# Changing a minibinder against KhpA, one candidate at a time

The target was the RNA-binding protein KhpA from Bdellovibrio, possibly a single domain of it.

Target sequence: MNDMESYKGFKEENRIKGDDINADEYREEIRQLIEKVVRFLVDQPETVTVTTYVGPKTTVYRVNCAKDNLGQVIGAQGKTIMGLRAVVHAMTARNGIRSIVEIPV

Starting binder sequence: SLFLSGEELVKAIKDPELKKKFKKAAKDAEKSMLKMYKILKKDPDDWSDEEKKELKKLKKLFYKAHDNMLKYWNQEMELQRKAQ

Folding the sequences together gives this model.
Amino acid sequence: MNDMESYKGFKEENRIKGDDINADEYREEIRQLIEKVVRFLVDQPETVTVTTYVGPKTTVYRVNCAKDNLGQVIGAQGKTIMGLRAVVHAMTARNGIRSIVEIPV
Amino acid sequence: SLFLSGEELVKAIKDPELKKKFKKAAKDAEKSMLKMYKILKKDPDDWSDEEKKELKKLKKLFYKAHDNMLKYWNQEMELQRKAQ
Repeated sequence: MNDMESYKGFKEENRIKGDDINADEYREEIRQLIEKVVRFLVDQPETVTVTTYVGPKTTVYRVNCAKDNLGQVIGAQGKTIMGLRAVVHAMTARNGIRSIVEIPV
Repeated sequence: SLFLSGEELVKAIKDPELKKKFKKAAKDAEKSMLKMYKILKKDPDDWSDEEKKELKKLKKLFYKAHDNMLKYWNQEMELQRKAQ
């Protein structure tokens, strides 16, 4: 017996039509991934939030944090952000989503 | 603040060997982030001692992969600078 096959059929029947809902769920999973990982990397995790802006062609993950933590998120010459951007790109591109990671200054 | 996307970062590397090394380091960084997230999704009160140790190891692995990415990026930027 494979309950996952039955569950998928029932789930799709109950969803609003279109793939946009699946993409939104995936975008939220990526937002949470970024937020939790960045919080783990900095000294004051409670100051970190990540918000998602879905543009016409690009999804923006905006990383907000207190000024005192900004250096830990950006790193020396973007050290931390370069790795984060590369990973988020690799994950989202495999799912057809063009993304960027932004840190407001 | 305007920064290159991850796709733009890989495309900016023209040297084939540096691009290959950069992509491998990026995959290593991705693996460490995904493994961290698997633990970090859980309530911290539910983390085992082994998971706490694993998080410390994964953080180090992530930074090592990132240091390699930065190294190959800087080597490529130097090659491009000399070619000007």

Every structure and every verdict on binding here came from computation rather than measurement.

## 1. Leu4 to Trp and Tyr37 to Lys

Changing binder Leu4 to Trp and Tyr37 to Lys was, in short, predicted to be far worse than the start. Leu4, in a loop, had only grazed target Arg85. Tyr37, on helix 2, had hydrogen-bonded to target Glu29 and rested against target Leu33 and Lys36.

The candidate could not be placed reliably on the target. Lysine may have suffered from lacking a ring and from bringing positive charge near target Lys36, but the two changes could not be judged separately. The start remained the running best.

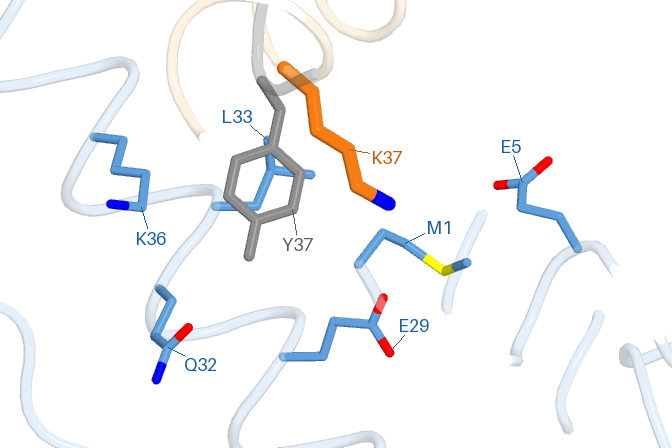
Binder Tyr37 to Lys near target Glu29, Gln32, Leu33 and Lys36, with the old side chain gray, the new one orange and target residues blue. Each close-up shows one of several predicted models, with close polar atoms joined by dashes; a bond that most other predictions lack is treated as absent in the text.

## 2. Trp73 to Phe

Binder Trp73 to Phe was evaluated for its effect on predicted binding, and the call was favorable. Both rings, on helix 3, lay against target Met82, so the smaller one was enough to meet that flexible, nonpolar side chain.

Elsewhere, binder Glu7 gained a salt bridge to target Arg98, binder Met33 reached target Ile34, and binder Tyr37 added a hydrogen bond to target Gln32. The smaller ring may have let the whole binder settle differently. Phe73 was carried forward.

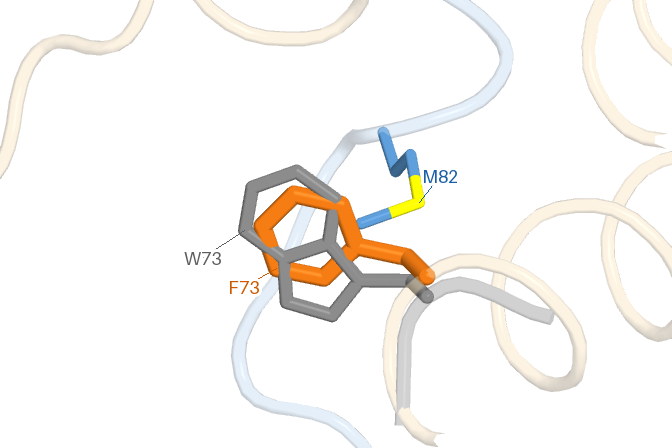
Binder Trp73 to Phe beside target Met82.

## 3. Met36 to Gly and Leu55 to Phe

Per the model, changing binder Met36 to Gly and Leu55 to Phe probably lowered affinity sharply from the running best. Met36 on helix 2 and Leu55 on helix 3 had both touched target Phe40, and the candidate had no dependable bound structure.

Glycine removes a side chain and tends to destabilize helices, while phenylalanine adds rigid bulk. Either could have spoiled the fit around the target's ring, and neither was kept.

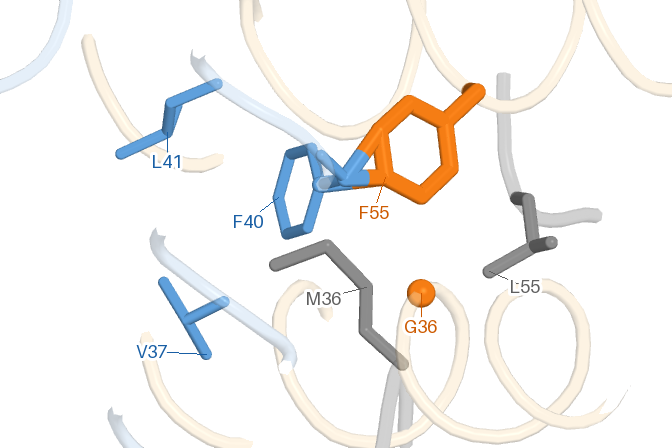
Binder Met36 to Gly and Leu55 to Phe with target Val37, Phe40 and Leu41.

## 4. Tyr37 to Phe

If I had to sum up the prediction for binder Tyr37 to Phe, it would be "much worse". In the running best, the tyrosine hydrogen-bonded to target Glu29 and Gln32 while lying along target Leu33 and Lys36.

With phenylalanine, the binder's placement was too uncertain for contacts to be read. Since only the hydroxyl had been removed, its hydrogen bonds probably helped to position helix 2. Tyr37 stayed.

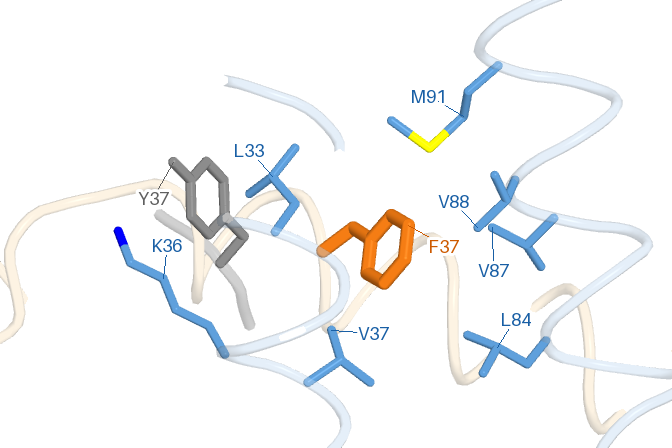
Binder Tyr37 to Phe with target residues including Leu33, Lys36, Val37 and Val87.

## 5. Lys41 to Asp and Phe73 to Val

Binder Lys41 to Asp and Phe73 to Val were evaluated together, and the computed call was strongly unfavorable. Lys41, on helix 2, had only brushed target Glu29 and Lys36, whereas aspartate formed a salt bridge with that lysine. Val73 still met target Met82, as the ring had.

Binder Ser5 picked up target His89, but binder Glu7 lost its bridge to target Arg98, and contacts with target Met91 and Ile34 were also lost. A new salt bridge thus did not guarantee a better design. Neither change was isolated, and both were dropped.

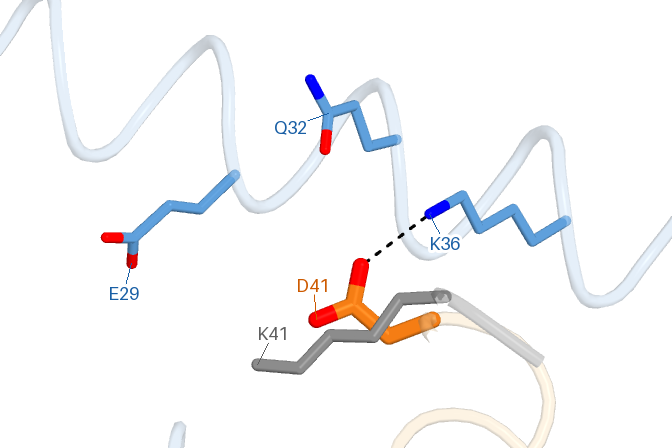
Binder Lys41 to Asp near target Glu29, Gln32 and Lys36.

## 6. Leu2 to Arg and Leu55 to Ile

According to the model, binder Leu2 to Arg with Leu55 to Ile probably lowered affinity. Leu2, in the opening loop, had skimmed target Arg85, and arginine found no lasting partner, perhaps because like charges repel. Ile55 kept the leucine's contact with target Phe40.

The contacts with target Arg98, Ile34 and Gln32 that had arrived with binder Phe73 disappeared. Either change could have been responsible, and the running best stood.

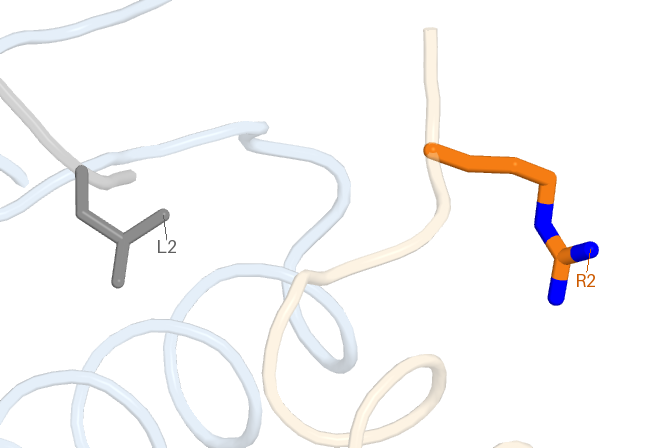
Binder Leu2 to Arg, with the old binder laid onto the new pose and no target residue close enough to draw.

## 7. Leu4 to Met

Summed up briefly, binder Leu4 to Met was predicted to be far better. In the running best, this loop position made a backbone hydrogen bond to target Arg85, whereas methionine made only glancing contact there. On helix 2, binder Leu34 gained contact with target Leu33.

These small differences did not explain so large a gain. Met4 joined Phe73 in the running best.

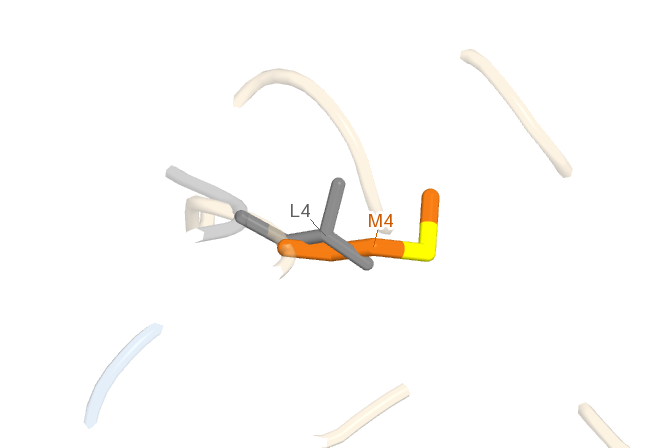
Binder Leu4 to Met, with no target residue close enough to draw.

## 8. Glu30 to Ile and Tyr63 to Trp

When binder Glu30 to Ile and Tyr63 to Trp were assessed for predicted binding, the call was heavily unfavorable. Glu30, on helix 2, had lain against target Val87 and Met91 and formed a salt bridge with target Arg94. Isoleucine kept the nonpolar contacts and added target Ala90, but could not pair with the arginine. On helix 3, Trp63 kept the tyrosine's contact with target Leu41 and added target Thr80.

The lost charge pair may have outweighed the extra packing, although binder His66 also shifted its hydrogen bonding and the tryptophan could have contributed. Both changes were discarded.

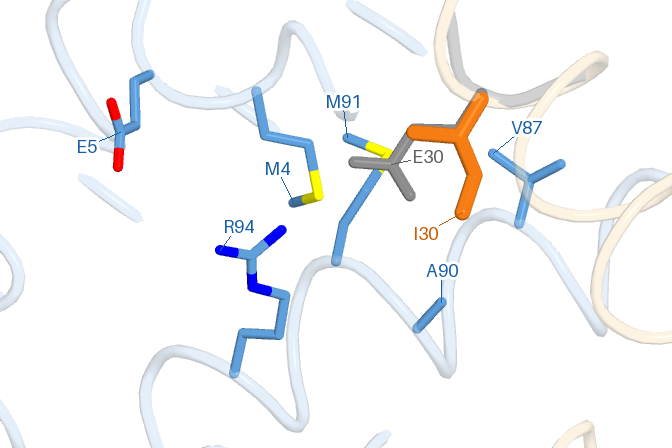
Binder Glu30 to Ile near target Val87, Ala90, Met91 and Arg94.

## 9. Leu2 to Pro and Lys27 to Ser

Per the model, binder Leu2 to Pro with Lys27 to Ser probably cut affinity by a wide margin. In the running best, Leu2 now leaned on target Ile74 and made a backbone hydrogen bond to target Arg85. Lys27, on helix 2, sat near the like charge of target Arg94. Neither replacement held a consistent target contact.

Removing a repulsion should in principle help, so suspicion fell on proline, which restricts the backbone and lacks an amide hydrogen. The pairing left that unproven, and neither change was kept.

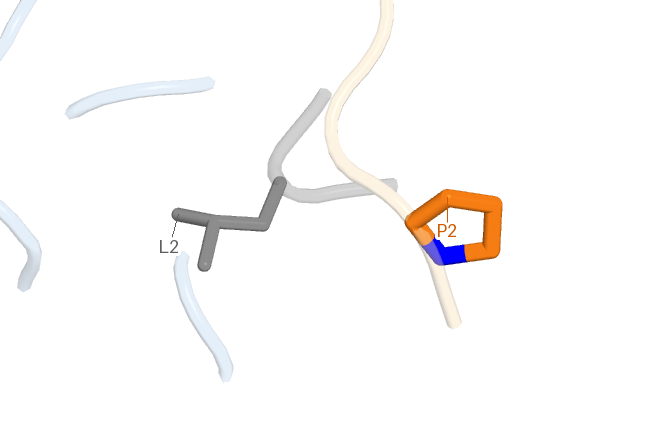
Binder Leu2 to Pro, with the old binder laid onto the new pose and no target residue near enough to show.

## 10. Tyr37 to Phe

Binder Tyr37 to Phe, now tried with Met4 in place, was in two words predicted "far worse". This time the contacts could be read. Tyrosine had touched the target's Met4, Glu29, Gln32, Leu33 and Lys36, but phenylalanine retained only Leu33 and lost the hydrogen bonds to Glu29 and Gln32.

Despite some new nonpolar contacts elsewhere, the binder also lost polar links to target Arg85 and Arg98. This suggested that the hydroxyl helped align distant parts of the interface. The running best was unchanged.

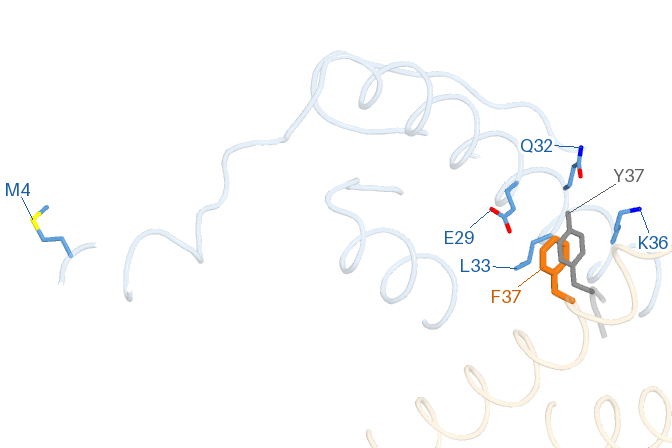
Binder Tyr37 to Phe with target Met4, Glu29, Gln32, Leu33 and Lys36.

## 11. Glu30 to Met

Binder Glu30 to Met was evaluated alone, and its predicted effect on binding was strongly unfavorable. Methionine touched target Val87 and Met91 as glutamate had, but the salt bridge to target Arg94 was gone. Binder Leu2 also left target Ile74, and binder His66 lost its hydrogen bond to the backbone of target Leu84.

Both isoleucine and methionine had now preserved the local packing in designs that fared badly, which pointed to the negative charge as the useful feature. Glu30 was retained.

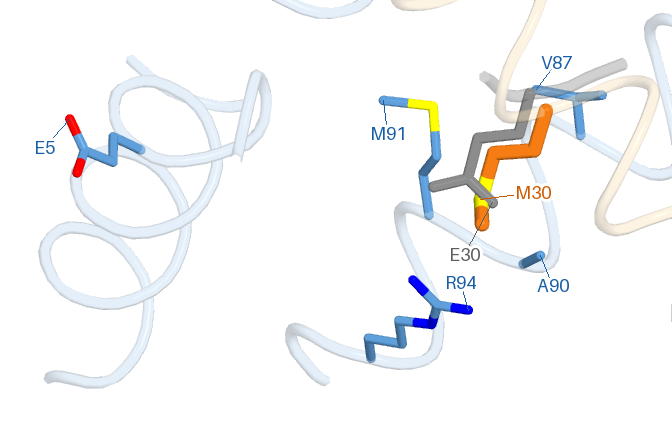
Binder Glu30 to Met near target Val87, Ala90, Met91 and Arg94.

## 12. Leu9 to Ile and His66 to Gln

The model indicated that binder Leu9 to Ile with His66 to Gln probably boosted affinity. On helix 1, isoleucine met target Met82 just as leucine had. On helix 3, His66 had hydrogen-bonded to the backbone of target Thr80 and Leu84 and touched target Thr80 and Gly83. Glutamine instead lay against target Lys79 and Thr80, hydrogen-bonding to the latter.

Binder Met4 gained a backbone hydrogen bond to target Arg85, and binder Met33 reached target Val87. Flexible glutamine may have suited this surface better than a ring, but the credit could not be divided. Both changes entered the running best.

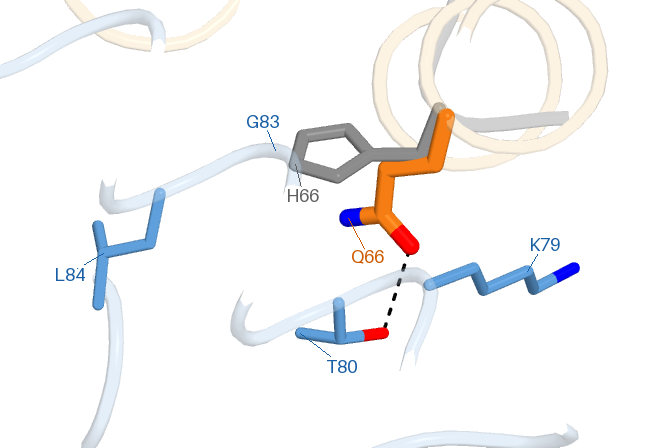
Binder His66 to Gln with target Lys79, Thr80, Gly83 and Leu84.

## 13. Leu34 to Val

In a word, the prediction for binder Leu34 to Val was neutral. Leucine, on helix 2, had been at the edge of contact with target Leu33 and Met91. Valine touched target Asn14 and Arg15 instead, while binder Met4 lost its backbone hydrogen bond to target Arg85.

So lightly engaged a position apparently tolerated a smaller nonpolar side chain. With nothing gained, Leu34 stayed.

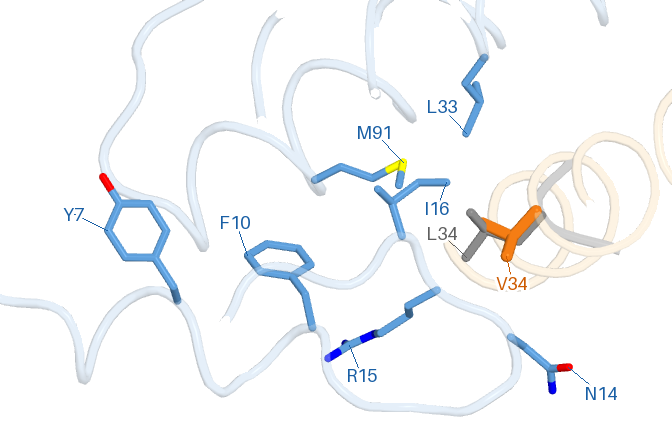
Binder Leu34 to Val with target residues including Asn14, Arg15, Leu33 and Met91.

## 14. Tyr37 to Gln

Binder Tyr37 to Gln was assessed against the running best, and the computed call was very unfavorable. Although glutamine can form hydrogen bonds, it did not reproduce the tyrosine's bonds to target Glu29 and Gln32, and it touched only target Leu33. Binder Leu40 also slipped off target Val37.

Taken with the phenylalanine candidates, this suggested that the site needed ring and hydroxyl together, the ring providing both packing and reach. The change was dropped.

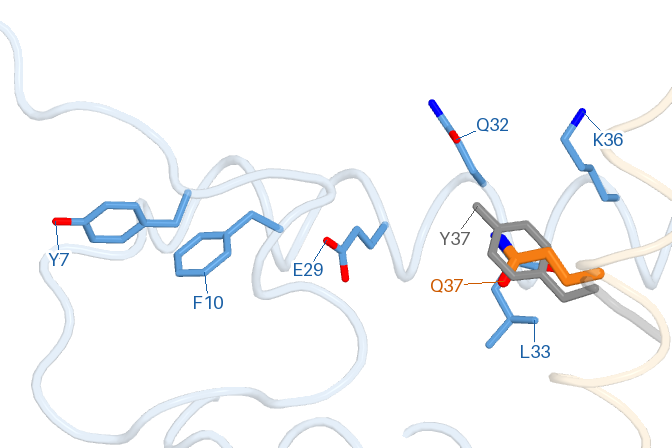
Binder Tyr37 to Gln near target Glu29, Gln32, Leu33 and Lys36.

## 15. Leu40 to Lys and Lys59 to Glu

Per the model, binder Leu40 to Lys with Lys59 to Glu probably weakened binding greatly. Leu40, on helix 2, had nestled among target Lys36, Val37 and Phe40. Lys59, on helix 3, had lain across target Phe40 and Leu41.

No trustworthy arrangement of the complex emerged. A charge in the leucine's largely nonpolar site could have been costly, as could glutamate's shorter hydrocarbon stretch. Neither change was carried forward.

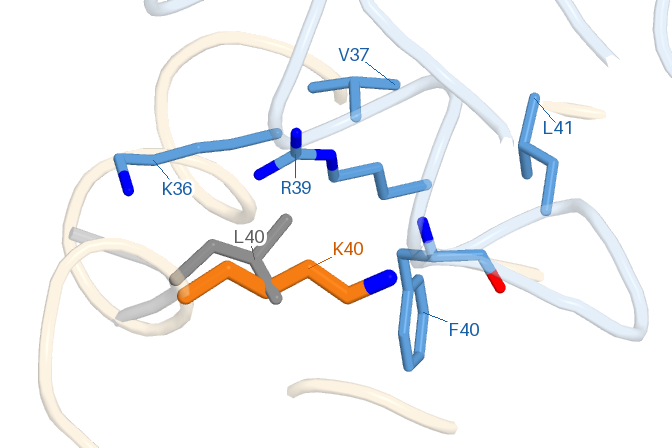
Binder Leu40 to Lys, laid onto the earlier design's pose, with target Lys36, Val37, Arg39, Phe40 and Leu41.

## 16. Leu2 to Phe

If I had to give binder Leu2 to Phe a one-word prediction, it would be neutral. Phenylalanine preserved the backbone hydrogen bond to target Arg85 but gave up the leucine's contact with target Ile74. Binder Leu34 gained target Leu33, while binder Lys41 lost target Lys36.

The backbone link may have mattered more than side-chain packing here, since the arginine and proline candidates had lacked it, though each carried a second change. Leu2 remained.

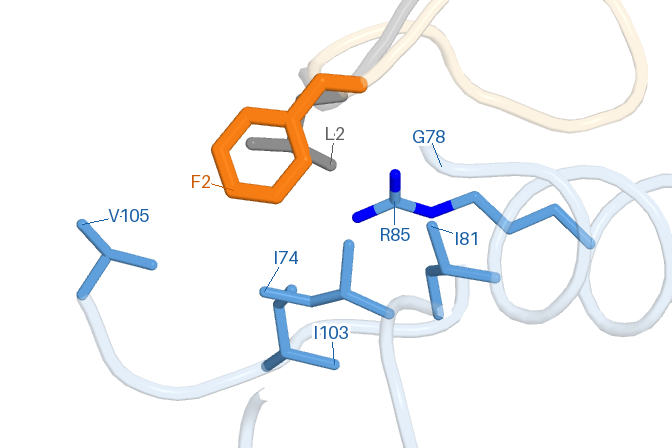
Binder Leu2 to Phe with target residues including Ile74, Ile81 and Arg85.

## 17. Leu40 to Trp

Binder Leu40 to Trp was evaluated for modelled binding, and the call was unfavorable. Tryptophan touched the same target residues as leucine: Lys36, Val37 and Phe40. Around it, however, binder Phe62 and Tyr63 gained contact with target Phe40 as binder Met36 lost it, and binder Met33 parted from target Leu84.

The large ring probably disturbed packing that leucine had already completed. The running best held.

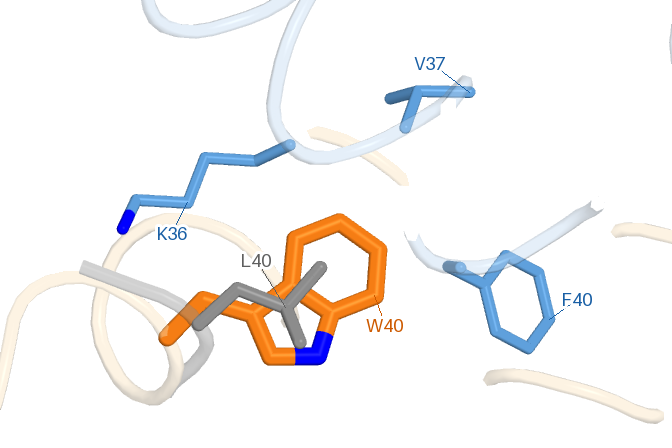
Binder Leu40 to Trp beside target Lys36, Val37 and Phe40.

## 18. Gln66 to Leu

By the model's estimate, binder Gln66 to Leu probably left affinity about the same. Leucine touched target Thr80 and Gly83, giving up glutamine's contact with target Lys79 and its hydrogen bond to target Thr80. Binder Met4 also lost its backbone bond to target Arg85.

The glutamine's hydrogen bond therefore seemed dispensable, perhaps because nonpolar contact compensated. Gln66 was kept.

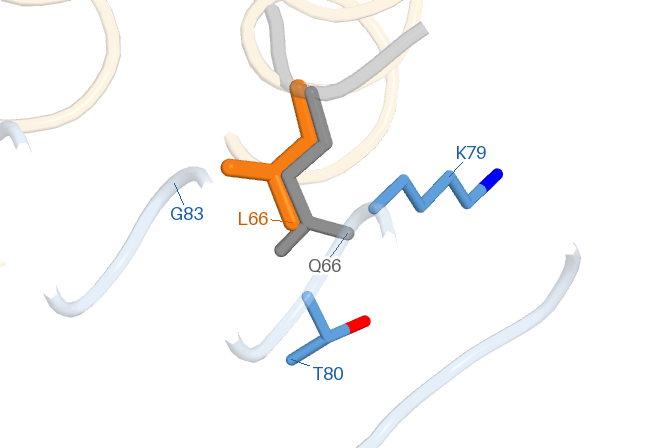
Binder Gln66 to Leu with target Lys79, Thr80 and Gly83.

## The overall best design

Candidate 12 was the overall best, carrying Leu4 to Met, Leu9 to Ile, His66 to Gln and Trp73 to Phe. It was predicted to be far better than the start, and its interface was modelled with confidence.

Final binder sequence: SLFMSGEEIVKAIKDPELKKKFKKAAKDAEKSMLKMYKILKKDPDDWSDEEKKELKKLKKLFYKAQDNMLKYFNQEMELQRKAQ

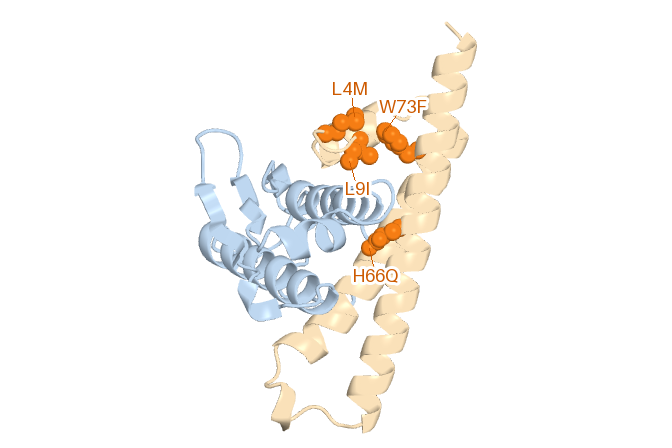
The whole final complex, with the target pale blue, the binder pale orange and side chains that differ from the start as orange spheres.

## What this target wants from a binder

The predictions favored polar anchors on binder helix 2: tyrosine at 37, reaching target Glu29 and Gln32, and glutamate at 30, pairing with target Arg94. They also favored keeping the packing around target Phe40, supplied by binder Met36, Leu40, Leu55 and Lys59, although only Leu40 was changed alone. Against target Met82, phenylalanine at binder position 73 was preferred to tryptophan.

Methionine at binder position 4 was strongly favored over leucine, for unclear reasons, and Ile9 and Gln66 were favored as a pair. There was latitude for leucine or phenylalanine at 2, leucine or valine at 34, and glutamine or leucine at 66.

The predictions argued against removing the ring or hydroxyl of binder Tyr37, making Glu30 nonpolar, or enlarging Leu40 to tryptophan. With less certainty, because the changes came in pairs, they also disfavored proline or arginine at binder position 2, and glycine or altered charges facing target Phe40.